Researcher: The target is a Roadblock/LAMTOR2 domain-containing protein from Nitrososphaera.

Target sequence: MLADTLLKEIMDANEHVVAALFIEDGQLTIWRGRDDVALPPENKVKDLLFQRLLINALLSAKKEYTGKLHFDLTRYDLIDMVHFGWVRAEKEVILLIIMLKSTNVLAEIEKFQTLISQWKSLSDV

Starting minibinder: MSNFTPEELEIVKKMAKALKKLLKNFRKWRDGGDKKESIEAWKEMSKLAKEIVALFVELEKKQAER

This is the structural model for those sequences.
Amino acid sequence: MLADTLLKEIMDANEHVVAALFIEDGQLTIWRGRDDVALPPENKVKDLLFQRLLINALLSAKKEYTGKLHFDLTRYDLIDMVHFGWVRAEKEVILLIIMLKSTNVLAEIEKFQTLISQWKSLSDV
Amino acid sequence: MSNFTPEELEIVKKMAKALKKLLKNFRKWRDGGDKKESIEAWKEMSKLAKEIVALFVELEKKQAER
């Protein structure tokens, strides 16, 4: 399964999603956004990715106590950012979803997790 | 305060070395023109970030034990 297929499904499943970015080993592989959305400059995306790398290391520091990190949600005044991470074929994958805030965001994240799991199942064959 | 035991100082020295390598790889990843070098730098950054955090956790544990 192509990464673009996953991003399309995420965008189609939720009207609040503004943009979704699929990153492999710190390189932006593909992204999708609403028609009127422009991606920030490359250096701003890279600064964000570096921040996510540090946050992930911190949140994963005590796995024996907390278990595996499944996602994180960062809520700002204007947007929510949802981060998923996994390893696929020795590549470190980051999926970043930028969305408008909703009252039901955890239910929406659960749907994203389902879409990701389905996509992984079809892709890893 | 600033008084580390010899054991704690070794952990701090390891953290400093790892941080230096992390910053070197950050520059390669962010500013490099070669995609292969950028990917390798990212992977090293990811490894080093986890190492630094693990060393910090180890340092906290040693301090709590004294």

Modeller: All structures and changes in binding here are computed, not measured.

Researcher: With tyrosine in place of the binder's Phe26 and glutamate in place of Ser38, would binding stay the same?

Modeller: No, it is predicted to increase. On the first helix, Tyr26 keeps the ring contact with target Phe50. On the second, serine only grazed target Gln27, whereas the longer, charged Glu38 hydrogen-bonds to it and forms a salt bridge with target Lys46. Either substitution could contribute, and both enter the template for subsequent candidates.

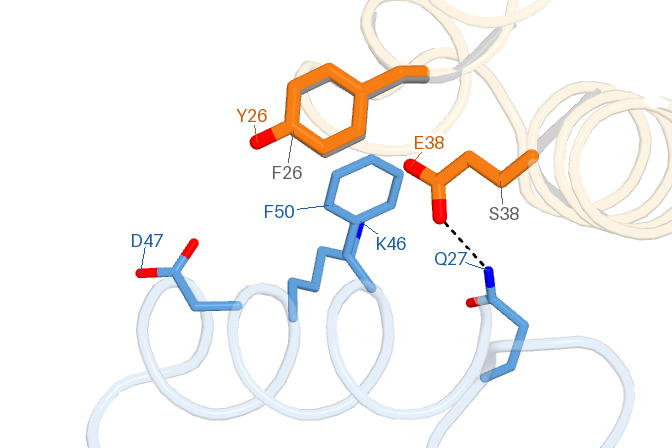
Tyr26 and Glu38 near target Gln27, Lys46, Asp47 and Phe50, with old side chains gray, new ones orange and target residues blue. Each close-up shows one of several predicted models, with close polar atoms joined by dashes; a bond that most other predictions lack is treated as absent in the text.

Researcher: Does it bind better with glutamine in place of Leu22 and leucine in place of Ile39?

Modeller: No, the prediction is far worse. Leu22, on the first helix, had no steady contact, and Gln22 puts a polar group against the target's hydrophobic Phe50, probably a poor match. Leu39, on the second, keeps target Asp25 but loses Gln27.

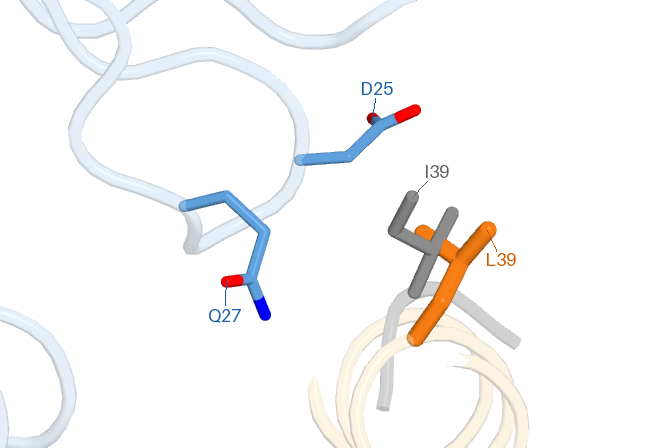
Leucine replacing Ile39, beside target Asp25 and Gln27.

Researcher: What is the effect on affinity of asparagine in place of Trp42 and tyrosine in place of Lys43?

Modeller: Strongly negative in the prediction, with no reliable placement of the binder. Trp42 covered target Asp25, Gly26, Leu49, Leu53 and Ile94 and hydrogen-bonded to Glu92, while Lys43 paired with target Asp25. Losing both the broad ring and the charge plausibly unanchors the second helix.

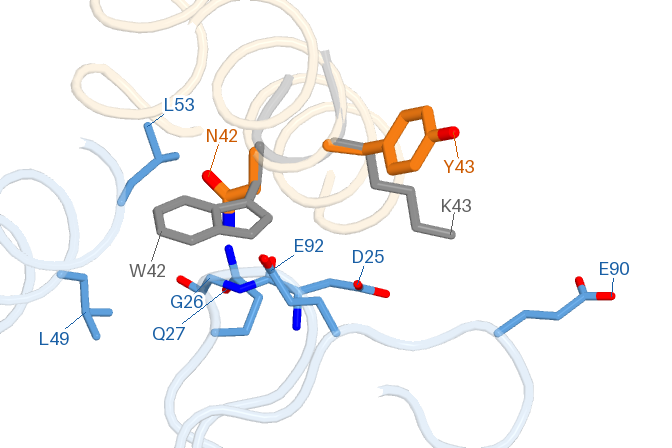
Asn42 and Tyr43 laid onto the template's pose, near target Asp25, Leu49, Leu53 and Glu92.

Researcher: How would phenylalanine in place of Ala49 and leucine in place of Lys50 change engagement?

Modeller: They weaken the modelled engagement. Ala49, on the second helix, touched target Leu53; phenylalanine adds Phe50 and Leu54. Binder Leu50 rests on target Ala57, which lysine only brushed. Extra hydrophobic contact does not pay here, perhaps because the bulk disturbs the helix's seating.

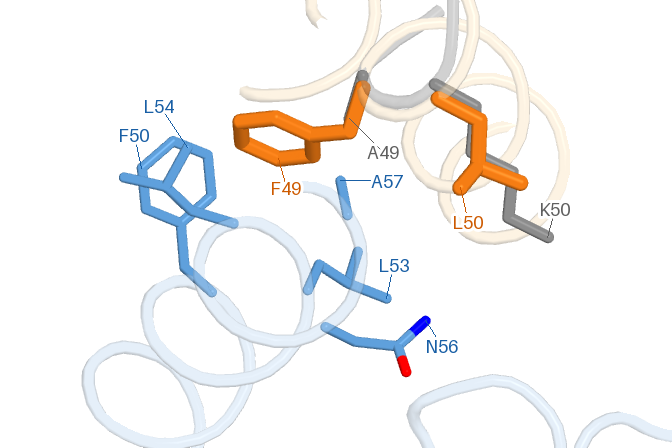
Phe49 and Leu50 beside target Phe50, Leu53, Leu54 and Ala57.

Researcher: Is valine in place of Leu22, with leucine in place of Ala49, deleterious?

Modeller: Yes, it is predicted to be. Val22 reaches target Phe50 and binder Leu49 adds target Leu54, but binder Met45 loses target Leu53. Crowding at position 49 is again a possibility.

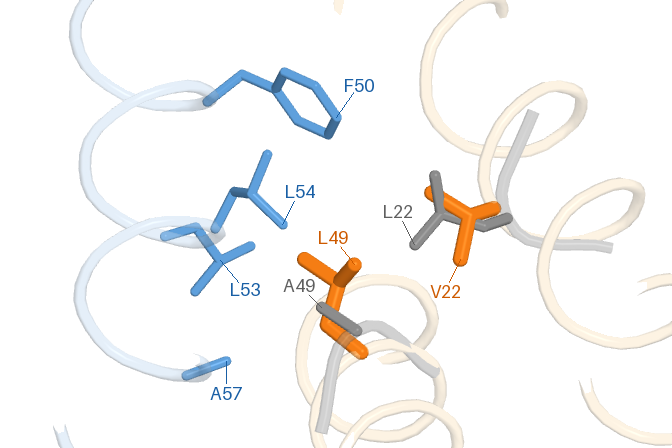
Val22 and Leu49 beside target Phe50, Leu53 and Leu54.

Researcher: If methionine in place of Arg30 and alanine in place of Val53 were the only differences, would binding hold steady?

Modeller: No, computed binding increases. Met30, on the first helix, still lies against target Asn43 and Lys46, without arginine's salt bridge to Asp47, which now hydrogen-bonds to binder Tyr26. Ala53, on the second, keeps target Ala57 and Leu58 but leaves Ala61. A smaller side chain may let the helices settle together, though neither substitution is isolated. Both join the template.

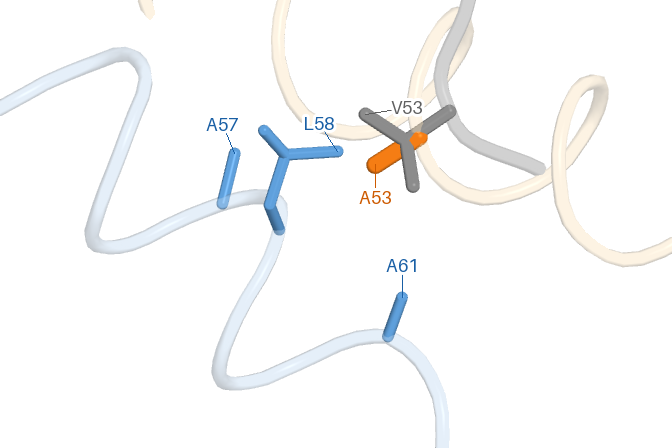
Alanine replacing Val53, facing target Ala57, Leu58 and Ala61.

Researcher: Is binding better with phenylalanine in place of Met45 and serine in place of Ala49?

Modeller: No, it is predicted to be far worse. Phe45 meets target Phe50 and Leu53 as methionine did, and Ser49 makes only glancing contact, like the template's alanine. However, binder Trp29 loses target Leu49 and its hydrogen bond to the Gly26 backbone, so the rigid ring may displace its surroundings.

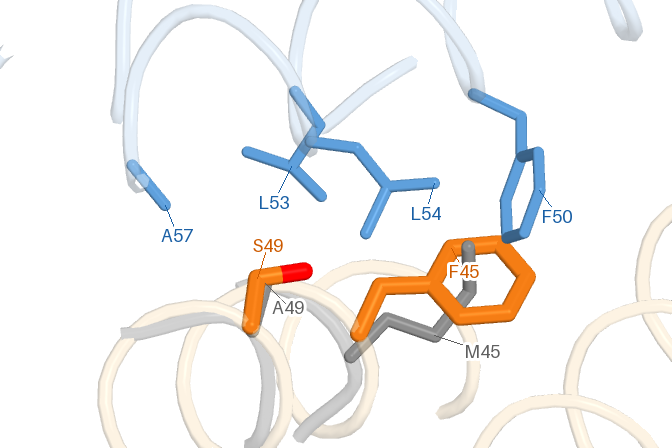
Phe45 and Ser49 near target Phe50, Leu53, Leu54 and Ala57.

Researcher: Is glycine in place of Lys43, with isoleucine in place of Ala49, positive, negative or null?

Modeller: Strongly negative for predicted affinity. Glycine gives up the salt bridge to target Asp25 and a hydrogen bond to the Glu90 backbone, and it tends to destabilize helices. Ile49 gains hydrophobic contacts along the target helix, but binder Met45 and Ala53 each lose one.

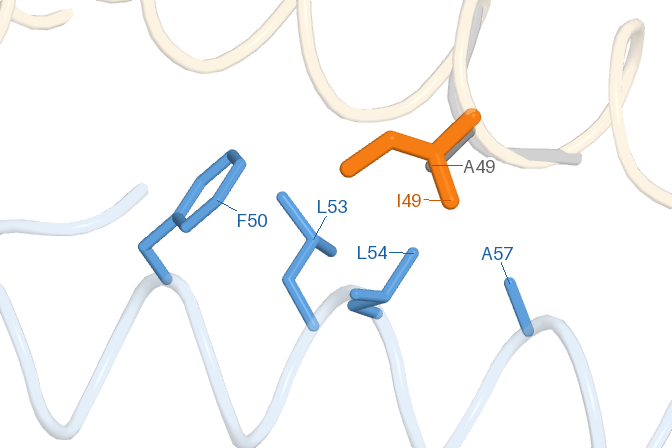
Isoleucine replacing Ala49, near target Phe50, Leu53, Leu54 and Ala57.

Researcher: What do phenylalanine in place of Glu38 and leucine in place of Ala53 do to engagement?

Modeller: They weaken it greatly in the model, leaving the binder's position uncertain. Phenylalanine cannot reproduce glutamate's polar bonds to target Gln27 and Lys46, and leucine may be too large against target Ala57 and Leu58.

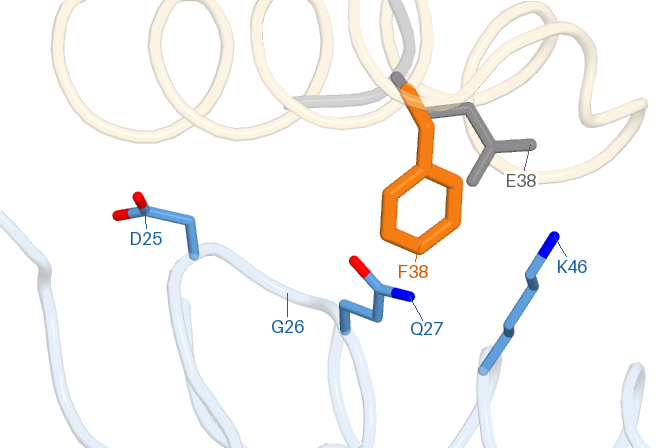
Phenylalanine replacing Glu38, near target Asp25, Gln27 and Lys46.

Researcher: Is isoleucine in place of Ala53, with tryptophan in place of Glu60, harmful?

Modeller: Yes, severely so in the prediction. Ile53 touches the same target Ala57 and Leu58 with more bulk. Late in the second helix, Trp60 gives up a salt bridge to target Lys62 and finds no lasting contact. Binder Ser46 also loses its hydrogen bond to target Glu92.

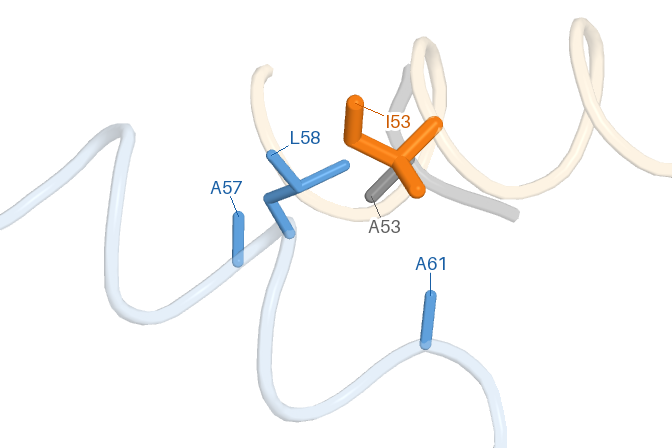
Isoleucine replacing Ala53, facing target Ala57, Leu58 and Ala61.

Researcher: With methionine in place of Glu38 and serine in place of Ala49, would binding remain the same?

Modeller: Yes, it is expected to stay about level, so the template stands. Met38 only skims target Gln27 and Lys46, suggesting glutamate's bonds there are dispensable. Ser49 stays marginal and appears tolerated, which points to Phe45 as the likelier problem in their earlier pairing.

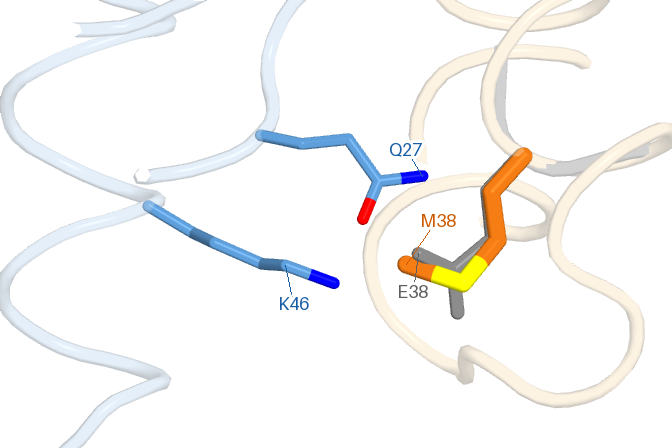
Methionine replacing Glu38, near target Gln27 and Lys46.

Researcher: Does the binder do better with valine in place of Leu22 and lysine in place of Met45?

Modeller: No, modelled binding is far worse. Val22 keeps the contact this template's leucine makes with target Phe50. Lys45 still reaches target Phe50 and Leu53, but brings a charge to a greasy patch, which is probably costly. Binder Trp29 again loses its bond to target Gly26.

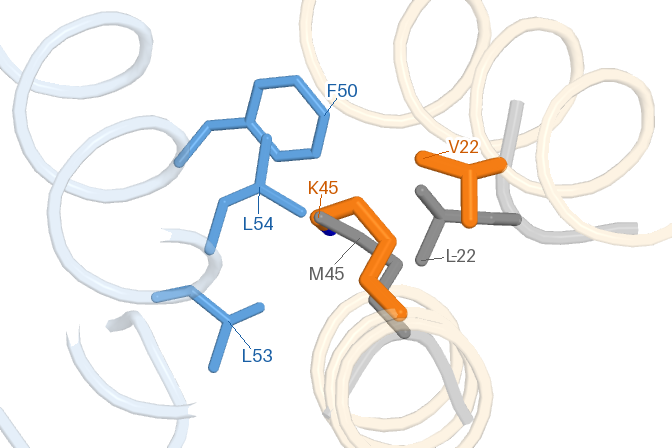
Lys45 and Val22 beside target Phe50, Leu53 and Leu54.

Researcher: What effect do valine in place of Ile39 and aspartate in place of Glu60 have?

Modeller: Essentially none on predicted affinity, and the template is unchanged. Val39, branched like isoleucine, still sits against target Asp25. The shorter Asp60 loses the salt bridge to target Lys62, which therefore seems to matter little.

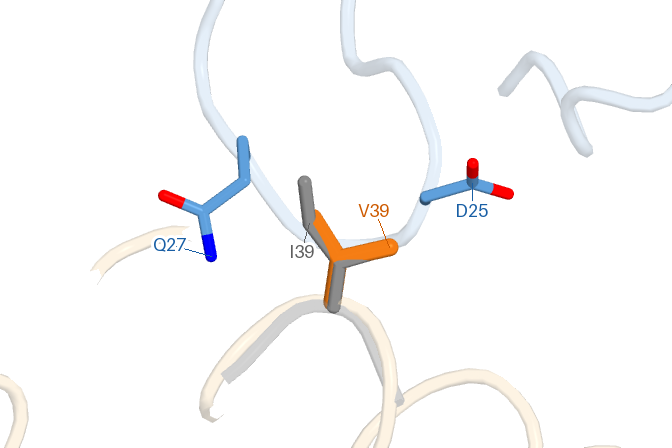
Valine replacing Ile39, beside target Asp25 and Gln27.

Researcher: How would leucine in place of Ala53 and tryptophan in place of Glu60 alter engagement?

Modeller: They sharply weaken the computed engagement. Leu53 keeps target Ala57 and Leu58, while Trp60 hardly reaches target Lys62. On the other helix, binder Leu22 loses target Phe50 and Tyr26 loses its bond to target Asp47. Bulk at 53 may shift the whole binder, though tryptophan could share the blame.

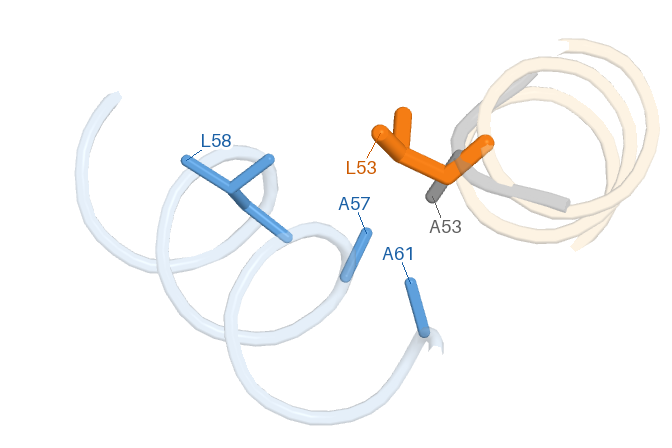
Leucine replacing Ala53, facing target Ala57, Leu58 and Ala61.

Researcher: Is lysine in place of Ile39, with glutamate in place of Met45, deleterious?

Modeller: Yes, the predicted loss is large. Lys39 gains a salt bridge to target Asp25 but approaches the like-charged target Lys91. Glu45 largely withdraws from target Phe50 and Leu53, consistent with that patch disfavoring either charge.

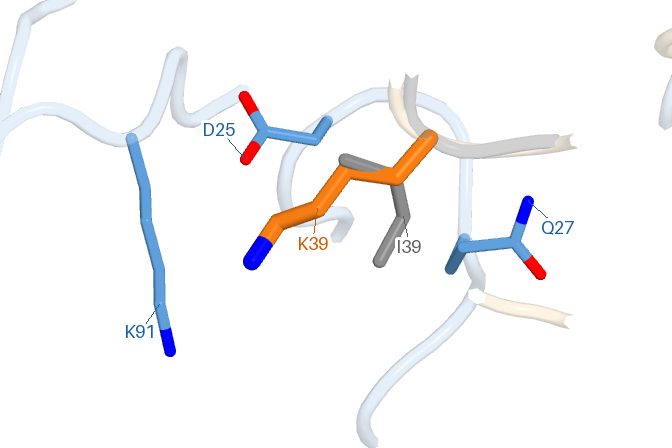
Lysine replacing Ile39, near target Asp25, Gln27 and Lys91.

Researcher: Would binding be unchanged with proline in place of Met30 and aspartate in place of Glu60?

Modeller: No, it is predicted to fall steeply. Pro30 loses target Asn43 and scarcely meets Lys46, and neighboring Trp29 loses its bond to target Gly26. Asp60 retains the target Lys62 pairing here and seemed harmless earlier, so proline distorting the first helix is the likelier cause.

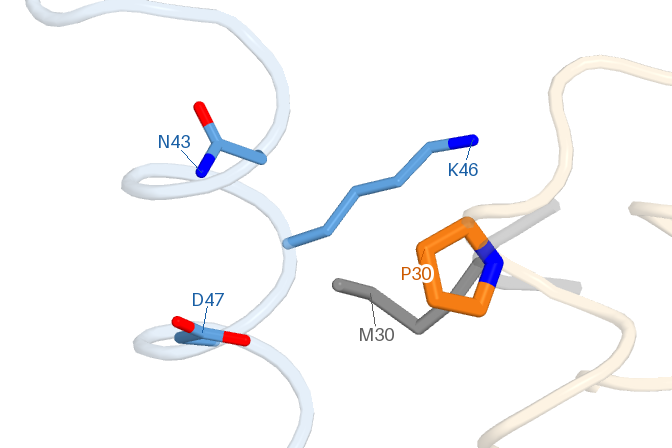
Proline replacing Met30, near target Asn43, Lys46 and Asp47.

Researcher: Does it bind better with tryptophan in place of Met45 and alanine in place of Ser46?

Modeller: No, far worse in the prediction, with no dependable binding arrangement. Tryptophan may not fit where flexible methionine met target Phe50 and Leu53, and alanine lacks the hydroxyl that bonded to target Glu92.

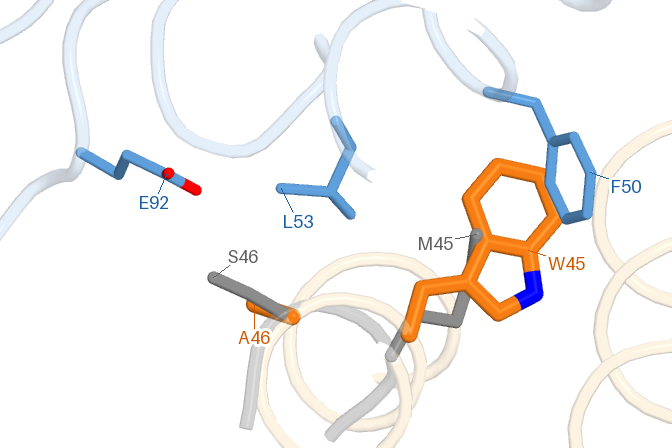
Trp45 and Ala46 with target Phe50, Leu53 and Glu92.

Researcher: And the effect of tyrosine in place of Trp29 with arginine in place of Met30?

Modeller: Positive for predicted affinity. Tyr29 loses target Leu49 but keeps the hydrogen bonds to Gly26 and Lys46. Arg30 restores the salt bridge to target Asp47. That charge pairing may help, though the earlier gain without it leaves the credit uncertain. Both are kept.

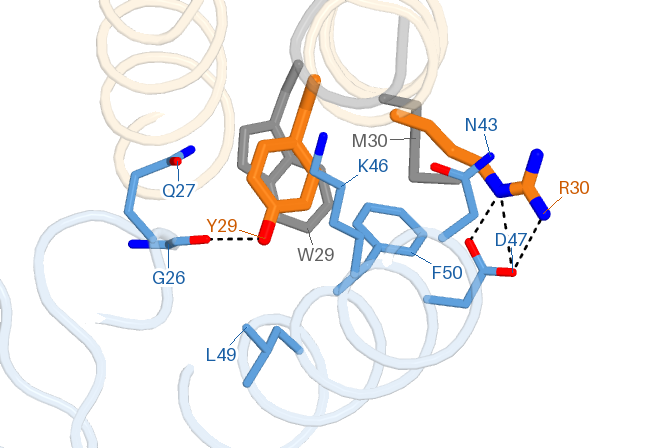
Tyr29 and Arg30 near target Gly26, Asn43, Lys46 and Asp47.

Researcher: Which design is best overall?

Modeller: That last candidate, carrying Tyr26, Tyr29, Glu38 and Ala53, with the original Arg30 restored. It is predicted to bind far better than the start, with a confidently modelled interface.

Final sequence: MSNFTPEELEIVKKMAKALKKLLKNYRKYRDGGDKKEEIEAWKEMSKLAKEIAALFVELEKKQAER

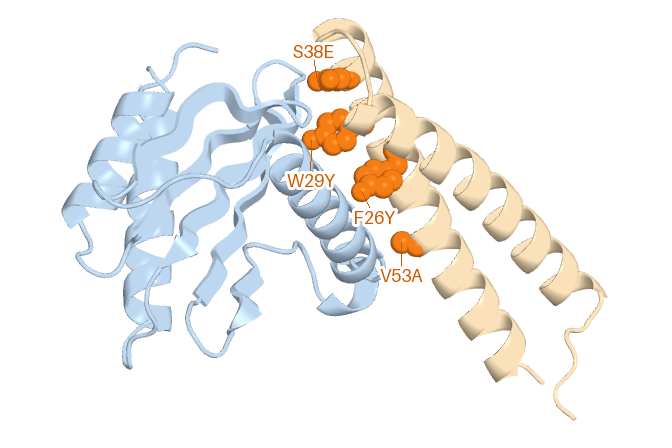
The final complex, target pale blue and binder pale orange, with side chains that differ from the start as orange spheres.

Researcher: What does this target want from a binder?

Modeller: The predictions, all from paired substitutions, favor Trp42 spanning the target's Asp25–Gly26 loop and the hydrophobic Leu49, Leu53 and Ile94. They favor nonpolar Leu22 and flexible Met45, alongside aromatic Tyr26, around target Phe50, and a hydrogen-bonding ring at 29 against target Gly26.

Around that core, the favored design pairs Lys43 with target Asp25, Arg30 with target Asp47 and Ser46 with target Glu92. Binder position 39 suits isoleucine or valine, and the salt bridges from 38 and 60 appear optional.

Keep binder positions 49 and 53 small, and avoid charges or rings at 45, proline at 30, glycine at 43 and tryptophan at 60. Added bulk against the target helix repeatedly accompanies weaker predicted binding, even when it adds contacts.